Reshaping a nanobody against a metal-sulfur cluster assembly factor

The surface this nanobody covers is mostly beta strand, bordered by loops and the start of a helix. It belongs to the target, a metal-sulfur cluster assembly factor from an Opitutaceae bacterium. All structures and effects on binding described here are computed predictions, with none measured in a laboratory.

Target sequence: MNDDSVPQPVPTPELILRALHRLIDPEVGVNVVDLGMIADVNVNAEGVATICIAPTSAGCPMQDVLADGARALVGNLHGITSVEVHFIYSPPWTPDRITPAGREALNHPR

Starting nanobody: QVQLVESGGGLVQPGRSLRLSCAASGYTVGWSRSAWYRQAPGKQRELVASISRGGSTDYADSVKGRFTISRDNGKNTVYLQMNSLKPEDTAVYYCNVMRDVYWGQGTQVTVSS

In silico complex, binder last:
């Protein structure tokens, strides 16, 4: 995984995913990472983060809320200069993407 | 700003090998999933191979054991080694990252006597 490169000044994908654990899907009440909605994350050396979100259902107003939340949470990380959010529909989201923690949260809703 | 440039395609005889390259810019190859797709004339585009950040690979059944996806993080490049090529492997091969968001222009592979 790692090579002879120096420590990166930009956040790793893991740190970005940790920040996204704070983003709650308002329709479901569970965070987007445990719902399996984060299909991919990348960040380049200039601090541009790219986030692919697979929504659980087609809903324009909720997608704007999720995108704004993702930009706010990830954009506050040191080293991030901008955040690009993409909603993807192919392949579509499926329940198999829900993590064990997400399944637990869905079975014991708050 | 993400750019993917494929190379290494060509015309080869059945049973021969080719190595495709996908040079990436504006994207860190080693930090997320990369994939190769192919599209034959009149067919839908199909997944050929993928490699995850952690190095796990997945292959279409039709190419398993013959094709190998790999990457070189220092060169920011993804590869597809294609051995034992068959006429049914003839297609345009596309490099793909970030699910269905970023695609290369494609490189033609033609396997014919």
């Amino acid at each position: 995984m790692n090579d002879d490169s120096v420590p990166q000044p930009v956040p790793t994908p893991e740190l970005i995913l940790r920040a996204l654990h704070r983003l709650i899907d308002p329709e479901v009440g569970v965070n987007v990472v445990d719902l399996g909605m984060i299909a991919d994350v990348n960040v380049n050396a200039e601090g541009v983060a790219t986030i692919c979100i697979a929504p659980t259902s087609a809903g324009c107003p909720m997608q704007d809320v999720l995108a704004d939340g993702a930009r706010a949470l990830v954009g506050n990380l040191h080293g991030i200069t901008s955040v690009e959010v993409h909603f993807i529909y192919s392949p579509p989201w499926t329940p198999d993407r829900i993590t064990p923690a997400g399944r637990e949260a869905l079975n014991h809703p708050r | 700003q993400v750019q993917l440039v494929e190379s290494g395609g060509g015309l080869v005889q059945p049973g021969r090998s080719l190595r495709l390259s996908c040079a990436a810019s504006g994207y860190t190859v080693g930090w997320s999933r990369s994939a190769w797709y192919r599209q034959a004339p009149g067919k839908q585009r199909e997944l050929v191979a993928s490699i995850s950040r952690g190095g796990s690979t997945d292959y279409a059944d039709s190419v398993k054991g013959r094709f190998t996806i790999s990457r070189d993080n220092g060169k920011n490049t993804v590869y597809l080694q294609m051995n034992s090529l068959k006429p049914e492997d003839t297609a345009v091969y596309y490099c793909n990252v970030m699910r269905d968001v970023y695609w290369g222009q494609g490189t033609q592979v033609t396997v014919s006597s």

Residues are numbered sequentially along each chain, without an antibody numbering scheme. Every substitution is in the binder, and each variant is compared with its parent, the best design up to that point.

Problem 1. Is Arg99Trp, in the CDR3 loop, predicted to be an improvement or a regression in binding?

Solution. A large improvement. Arg99 hydrogen bonds to the backbone of target Ala39 and rests against Ile88, but lies near the target's positively charged Arg97. Tryptophan keeps both contacts and adds packing against target Ala39 and Pro91. Elsewhere, binder Ser32 gains hydrogen bonds to target Asp40 and the Val41 backbone, and binder Asp100 meets target Ile88. A broad, neutral ring probably helps by covering nonpolar surface and removing repulsion. This variant becomes the parent.

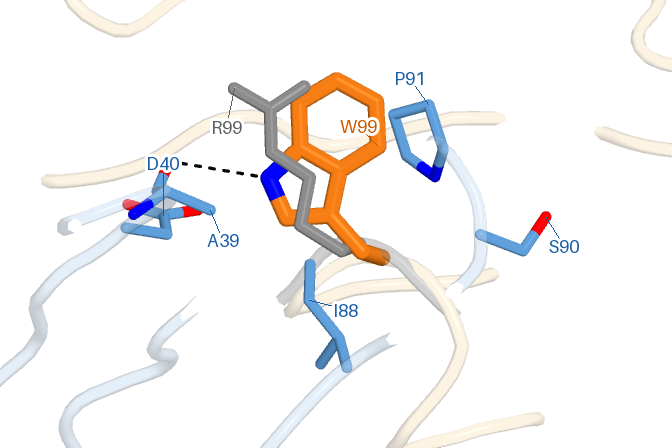
Arg99Trp, with the old side chain gray, the new one orange, and target Ala39, Asp40, Ile88, Ser90 and Pro91 blue. These views use one predicted model apiece and draw its polar contacts as dashes; the text counts only contacts that most of the models share.

Problem 2. With Asp100Ala+Tyr102Arg, both in CDR3, is predicted binding tightened or loosened?

Solution. Greatly loosened, so the parent stays. Asp100 touches target Ile88 and hydrogen bonds to the Ser90 backbone, while Tyr102 bonds to target Glu84 and His86. The variant cannot be placed reliably on the target. Losing those polar contacts may be the cause, but the two substitutions cannot be judged separately.

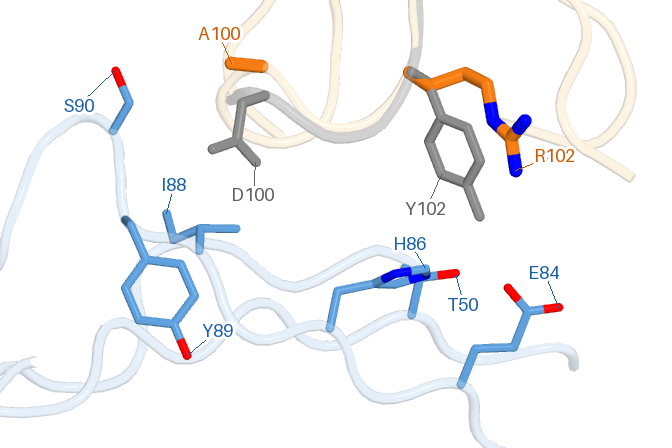
Asp100Ala+Tyr102Arg laid onto the parent's pose, beside target Glu84, His86, Ile88 and Ser90.

Problem 3. Does Asp100Glu make a better or a worse binder in the prediction?

Solution. A better binder. Aspartate bonds to the backbone of target Ser90, whereas glutamate bonds to that of Tyr89 and lies against Ser90 as well as Ile88. Its extra methylene seems to suit this target loop, although binder Ser32 loses its bond to target Asp40. Glu100 is carried forward.

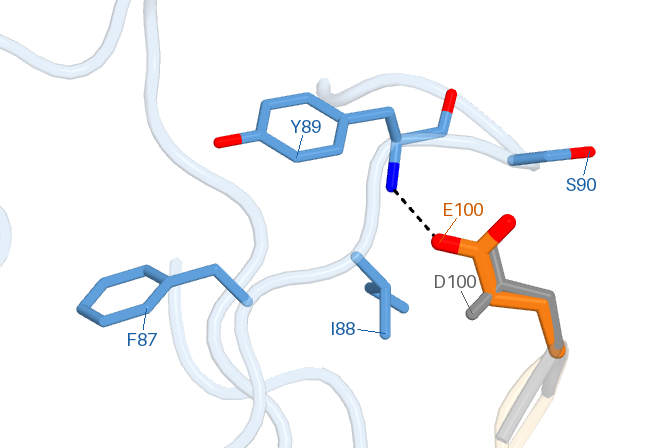
Asp100Glu beside target Phe87, Ile88, Tyr89 and Ser90.

Problem 4. Relative to the parent, is the CDR1 variant Ser32His expected to bind more tightly or more loosely?

Solution. Far more loosely, and it is dropped. Ser32 sits against target Asn42 and hydrogen bonds to it. Histidine yields no dependable binding arrangement, perhaps because a ring cannot fit so near the strand.

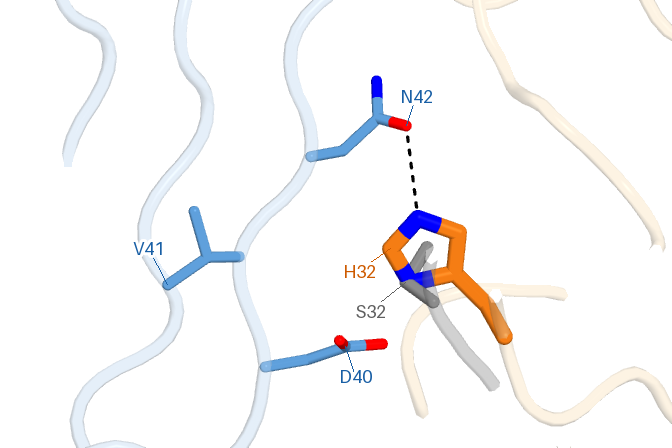
Ser32His beside target Asp40, Val41 and Asn42.

Problem 5. For modelled binding, is Val101Leu in CDR3 an improvement or a regression?

Solution. Neither; it performs on par. Valine contacts target His86, and the longer leucine also reaches Cys52. Binder Ser32 regains its bond to target Asp40. These additions bring no clear benefit, so the parent keeps valine.

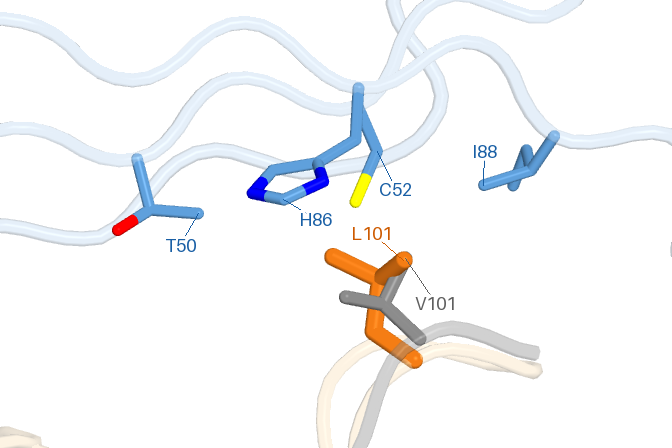
Val101Leu beside target Thr50, Cys52, His86 and Ile88.

Problem 6. Does Ser32Leu tighten or loosen computed binding?

Solution. It loosens it sharply, and serine stays. Leucine has no hydroxyl to reproduce the hydrogen bond to target Asn42, and its bulk may crowd the strand. Both explanations are inferences, since the variant's position on the target is uncertain.

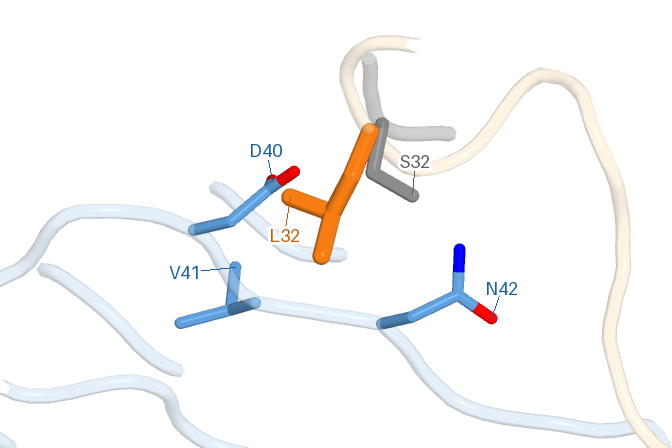
Ser32Leu laid onto the parent's pose, with target Asp40, Val41 and Asn42.

Problem 7. Is Tyr27Leu+Val101Leu, spanning CDR1 and CDR3, predicted to give a better or a worse binder?

Solution. A better binder. Tyr27 rests on target Asn42, whereas Leu27 only grazes Asn42 and Asn44. Leu101 again adds target Cys52 to its His86 contact. Target Asp40 gains a hydrogen bond from binder Ser32 and packing from binder Trp99, while binder Tyr102 loses its bond to target Glu84. Because Val101Leu alone is neutral, the gain appears to need Tyr27Leu, by itself or in combination, though the contacts at position 27 do not show why. Both substitutions enter the parent.

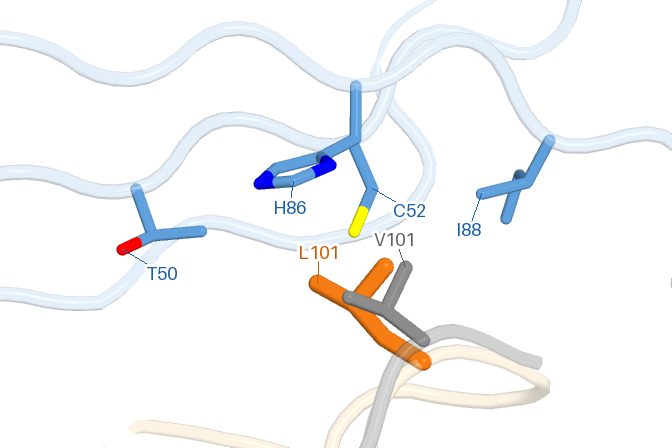
The Val101Leu substitution of this pair, with target Thr50, Cys52, His86 and Ile88.

Problem 8. Is Glu100Leu modelled as a tighter or a looser binder than the parent?

Solution. Much looser, so it is set aside. In this parent, Glu100 lies against target Ile88 and Ser90 and bonds to the backbones of Tyr89 and Ser90. No trustworthy complex emerges with leucine, whose side chain could supply packing but no hydrogen bonds. The polar tip probably matters here.

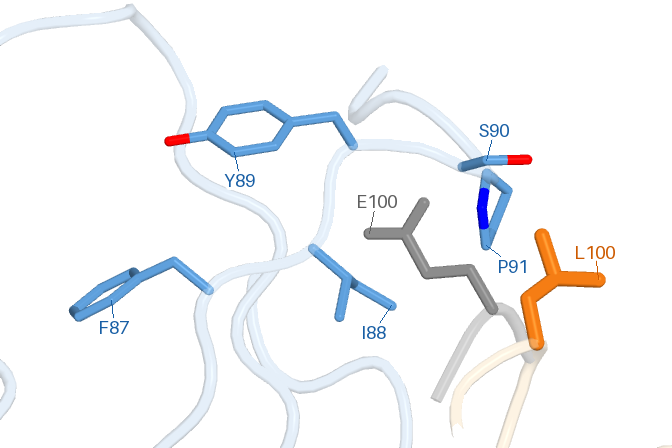
Glu100Leu laid onto the parent's pose, along target Phe87 through Pro91.

Problem 9. Is Arg33Val, in CDR1, an improvement or a regression in predicted binding?

Solution. A regression, and arginine is retained. Both residues hydrogen bond to target Asp40 through their own backbone, so the direct contact does not explain the result. Binder Trp99 does lose its packing on that aspartate, which hints at an indirect effect on how the loops sit.

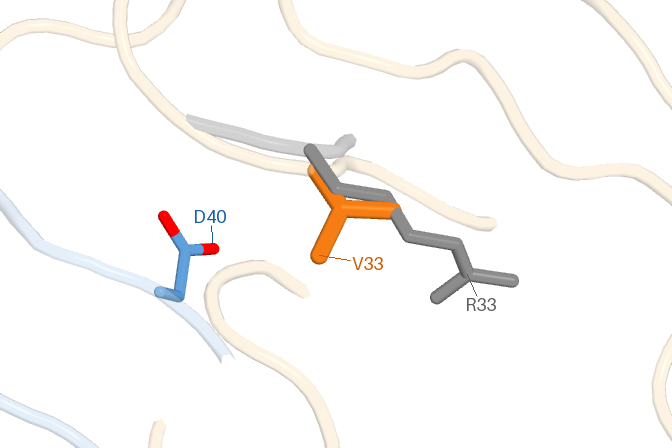
Arg33Val beside target Asp40.

Problem 10. With Ser32Asn, is binding expected to tighten or loosen?

Solution. To loosen considerably, leaving the parent unchanged. Like serine, asparagine bonds to target Asp40, Asn42 and the Val41 backbone, and it adds packing on the first two. Other binder residues lose out, however: Trp31 leaves target Val10, Arg53 leaves target Pro13, and Arg33 loses its backbone bond to target Asp40. The larger side chain may keep its own bonds by pushing its surroundings away.

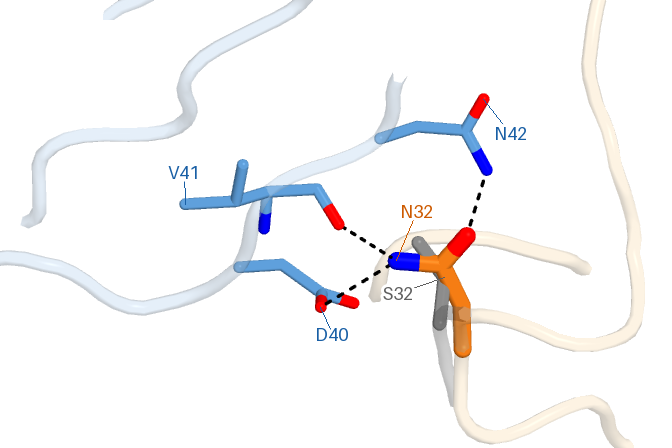
Ser32Asn beside target Asp40, Val41 and Asn42.

Problem 11. Does Leu27Ile make the modelled binder better or worse?

Solution. Neither; it stays comparable. Leucine brushes target Asn42 and Asn44, while isoleucine settles against Asn42. Firmer contact here seems to count for little, and the parent keeps Leu27.

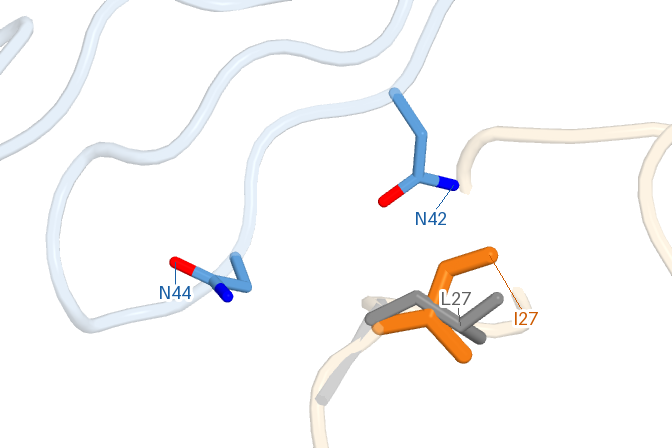
Leu27Ile beside target Asn42 and Asn44.

Problem 12. Compared with the parent, is Leu101Phe a tighter or a looser binder in the prediction?

Solution. Far looser, and it is not kept. Leucine contacts target Cys52 and His86. Phenylalanine holds on to His86 but trades Cys52 for Thr50, suggesting that a flat, rigid ring fits this patch less well than a branched aliphatic chain.

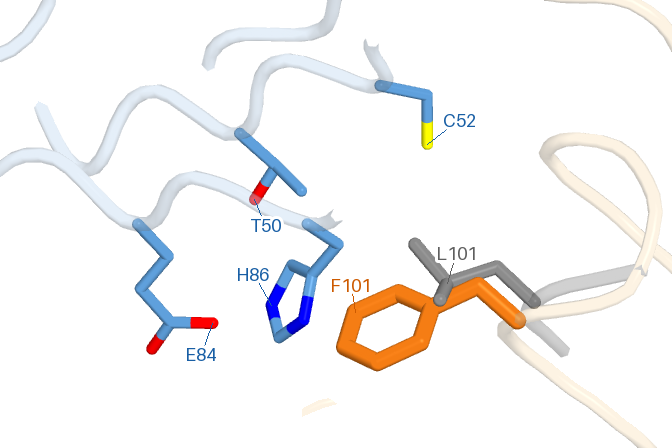
Leu101Phe beside target Thr50, Cys52, Glu84 and His86.

Problem 13. In computed binding, is the CDR3 pair Met98Leu+Glu100Asp an improvement or a regression?

Solution. A regression, so neither is adopted. Met98 spreads over target Asp40, Val41, Asn42, Thr50 and Cys52, and leucine misses Val41. Asp100 keeps the bond to the target's Ser90 backbone but lacks the one to Tyr89. Binder Ser32 gains packing on target Asn42 while losing its bonds to Asp40 and Val41. The earlier advantage of glutamate suggests that Glu100Asp contributes, but the share of Met98Leu is unknown.

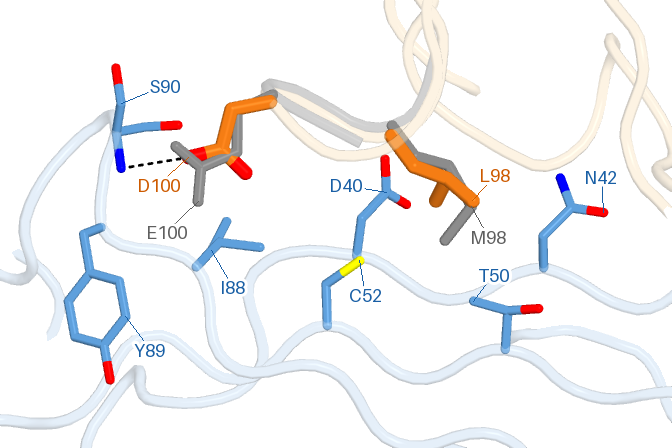
Met98Leu+Glu100Asp with target Asp40, Asn42, Thr50, Cys52 and Ile88 through Ser90.

Problem 14. Does Glu100Asn tighten or loosen predicted binding?

Solution. It loosens it, and glutamate stays. Asparagine still touches target Ser90, but gives up the Ile88 contact and the backbone bonds to Tyr89 and Ser90. Polarity alone appears insufficient, plausibly because a short, neutral amide has less reach and accepts hydrogen bonds less strongly than glutamate.

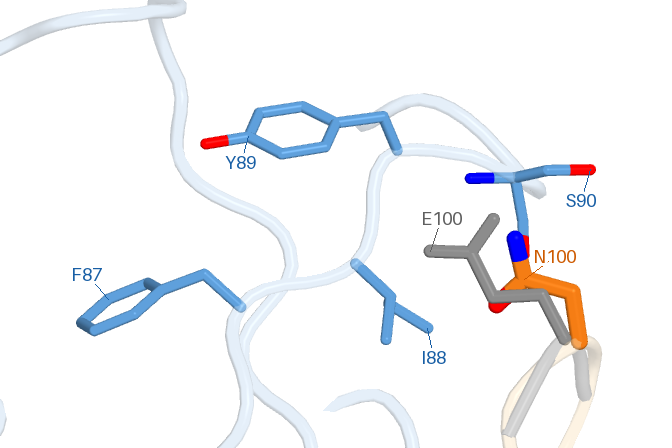
Glu100Asn beside target Phe87, Ile88, Tyr89 and Ser90.

Problem 15. Should Leu101Ala be expected to give a better or a worse binder?

Solution. A much worse binder, so the parent stands. Alanine touches target His86 but falls short of Cys52. Binder Tyr102 gains a bond to target His86, yet over in CDR1, Trp31 comes away from target Val10, Thr12 and Val43. Valine also misses Cys52 and matches leucine in an earlier parent, so the likelier cause is that too little bulk changes how the whole nanobody sits.

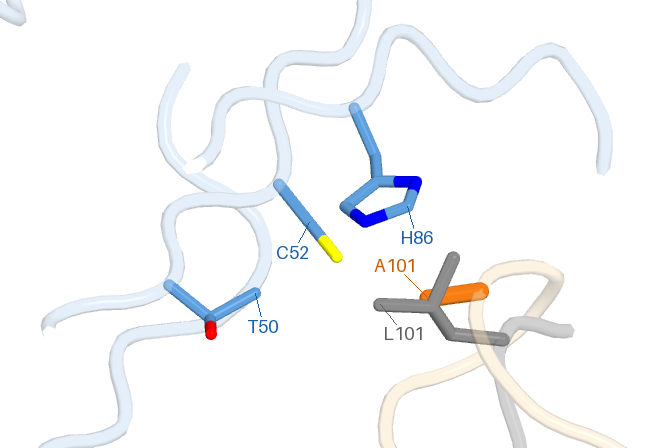
Leu101Ala beside target Thr50, Cys52 and His86.

Problem 16. Is Met98Trp predicted to bind more tightly or more loosely than the parent?

Solution. Far more loosely, and methionine remains. Its slim, flexible chain lies across the target's strands, from Asp40, Val41 and Asn42 to Thr50 and Cys52. With tryptophan the prediction finds no convincing placement, probably because the double ring is too large for that space.

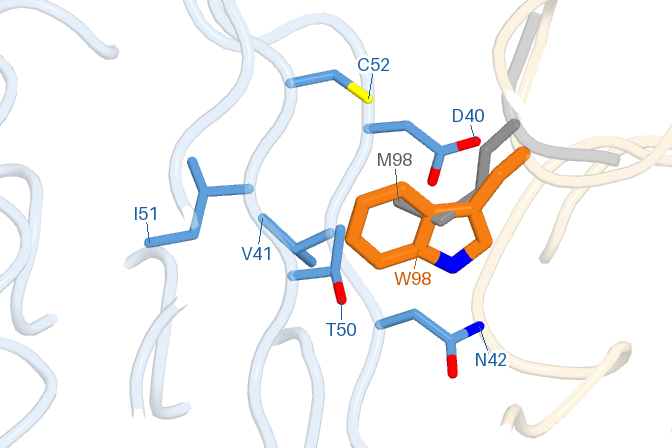
Met98Trp laid onto the parent's pose, with target Asp40 through Asn42 and Thr50 through Cys52.

Problem 17. Is Gly26Asp+Leu101Tyr an improvement or a regression in modelled binding?

Solution. A large regression, and both are discarded. In CDR1, Gly26 bonds through its backbone to target Asn44. Aspartate loses that bond and brings a negative charge near target Glu46. Tyr101 touches and hydrogen bonds to target His86 but abandons Cys52, while binder Leu27 gains contact with target Asn42. Charge repulsion, an awkward ring like that of Phe101, or both could be responsible.

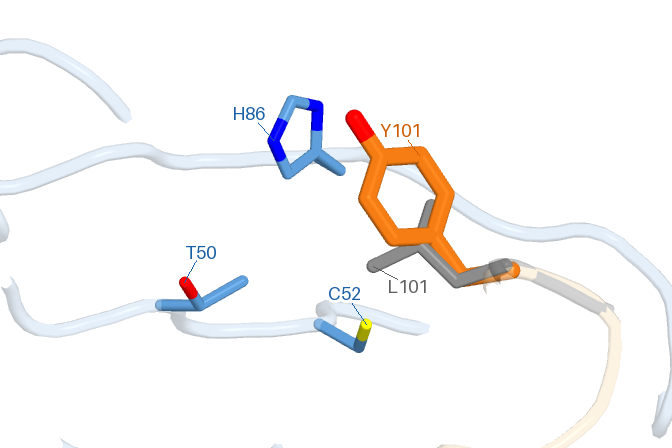
The Leu101Tyr substitution of this pair, with target Thr50, Cys52 and His86.

Problem 18. With Trp99Lys, is computed binding tightened or loosened?

Solution. Greatly loosened, so tryptophan is kept. Trp99 covers target Ala39, Asp40, Ile88 and Pro91 and bonds to the Ala39 backbone. The lysine variant has no reliable bound structure. Presumably its narrow chain cannot replace the ring, and it returns a positive charge to the vicinity of target Arg97.

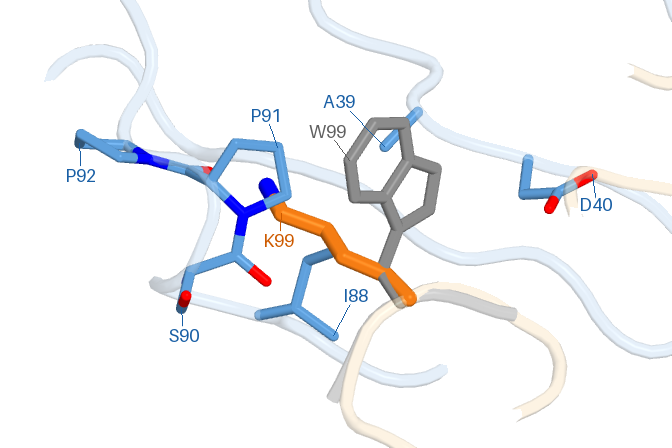
Trp99Lys laid onto the parent's pose, with target Ala39, Asp40, Ile88 and Pro91.

The best design overall carries Tyr27Leu+Arg99Trp+Asp100Glu+Val101Leu and is predicted to bind far better than the starting nanobody.

Final sequence: QVQLVESGGGLVQPGRSLRLSCAASGLTVGWSRSAWYRQAPGKQRELVASISRGGSTDYADSVKGRFTISRDNGKNTVYLQMNSLKPEDTAVYYCNVMWELYWGQGTQVTVSS

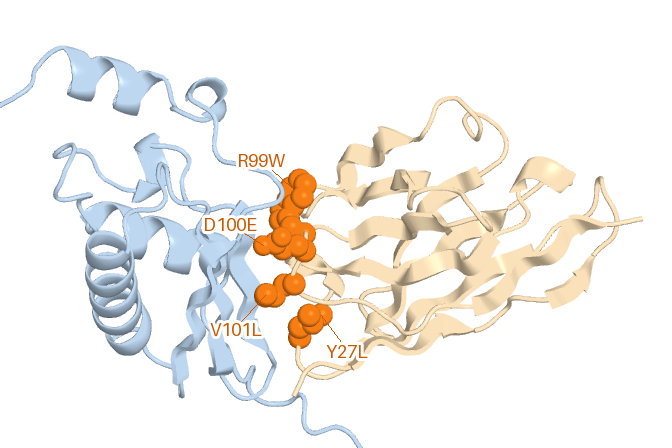
The final complex, with the target pale blue, the binder pale orange and the side chains that differ from the start as orange spheres.

Against this target, the predictions favor a CDR3 that combines nonpolar packing with hydrogen bonds to exposed backbone. They favor flexible methionine at binder position 98 across the strands, and tryptophan at 99 over target Ala39, Ile88 and Pro91. Position 100 does best with a carboxylate long enough to reach the backbone of target Tyr89 and Ser90. Position 101 suits a medium aliphatic residue, leucine or valine, against target His86.

In CDR1, they favor a small serine at 32, bonding to the target strand from Asp40 to Asn42, and arginine over valine at 33. Position 27 accepts leucine or isoleucine. The binder's Gly26 and Thr28 add hydrogen bonds along that strand, its Trp31 covers target Val10, Thr12, Pro13 and Val43, and its Arg53 in CDR2 forms a salt bridge with target Glu14. None of these four is varied alone, so their preferences remain open.

The predictions disfavor larger side chains at binder position 32, a bulky ring at 98, positive charge at 99, neutral replacements at 100, and either alanine or an aromatic ring at 101. An acid at 26 is suspect, though it appears only in a pair. They also disfavor gaining local contacts at the cost of those elsewhere in the interface.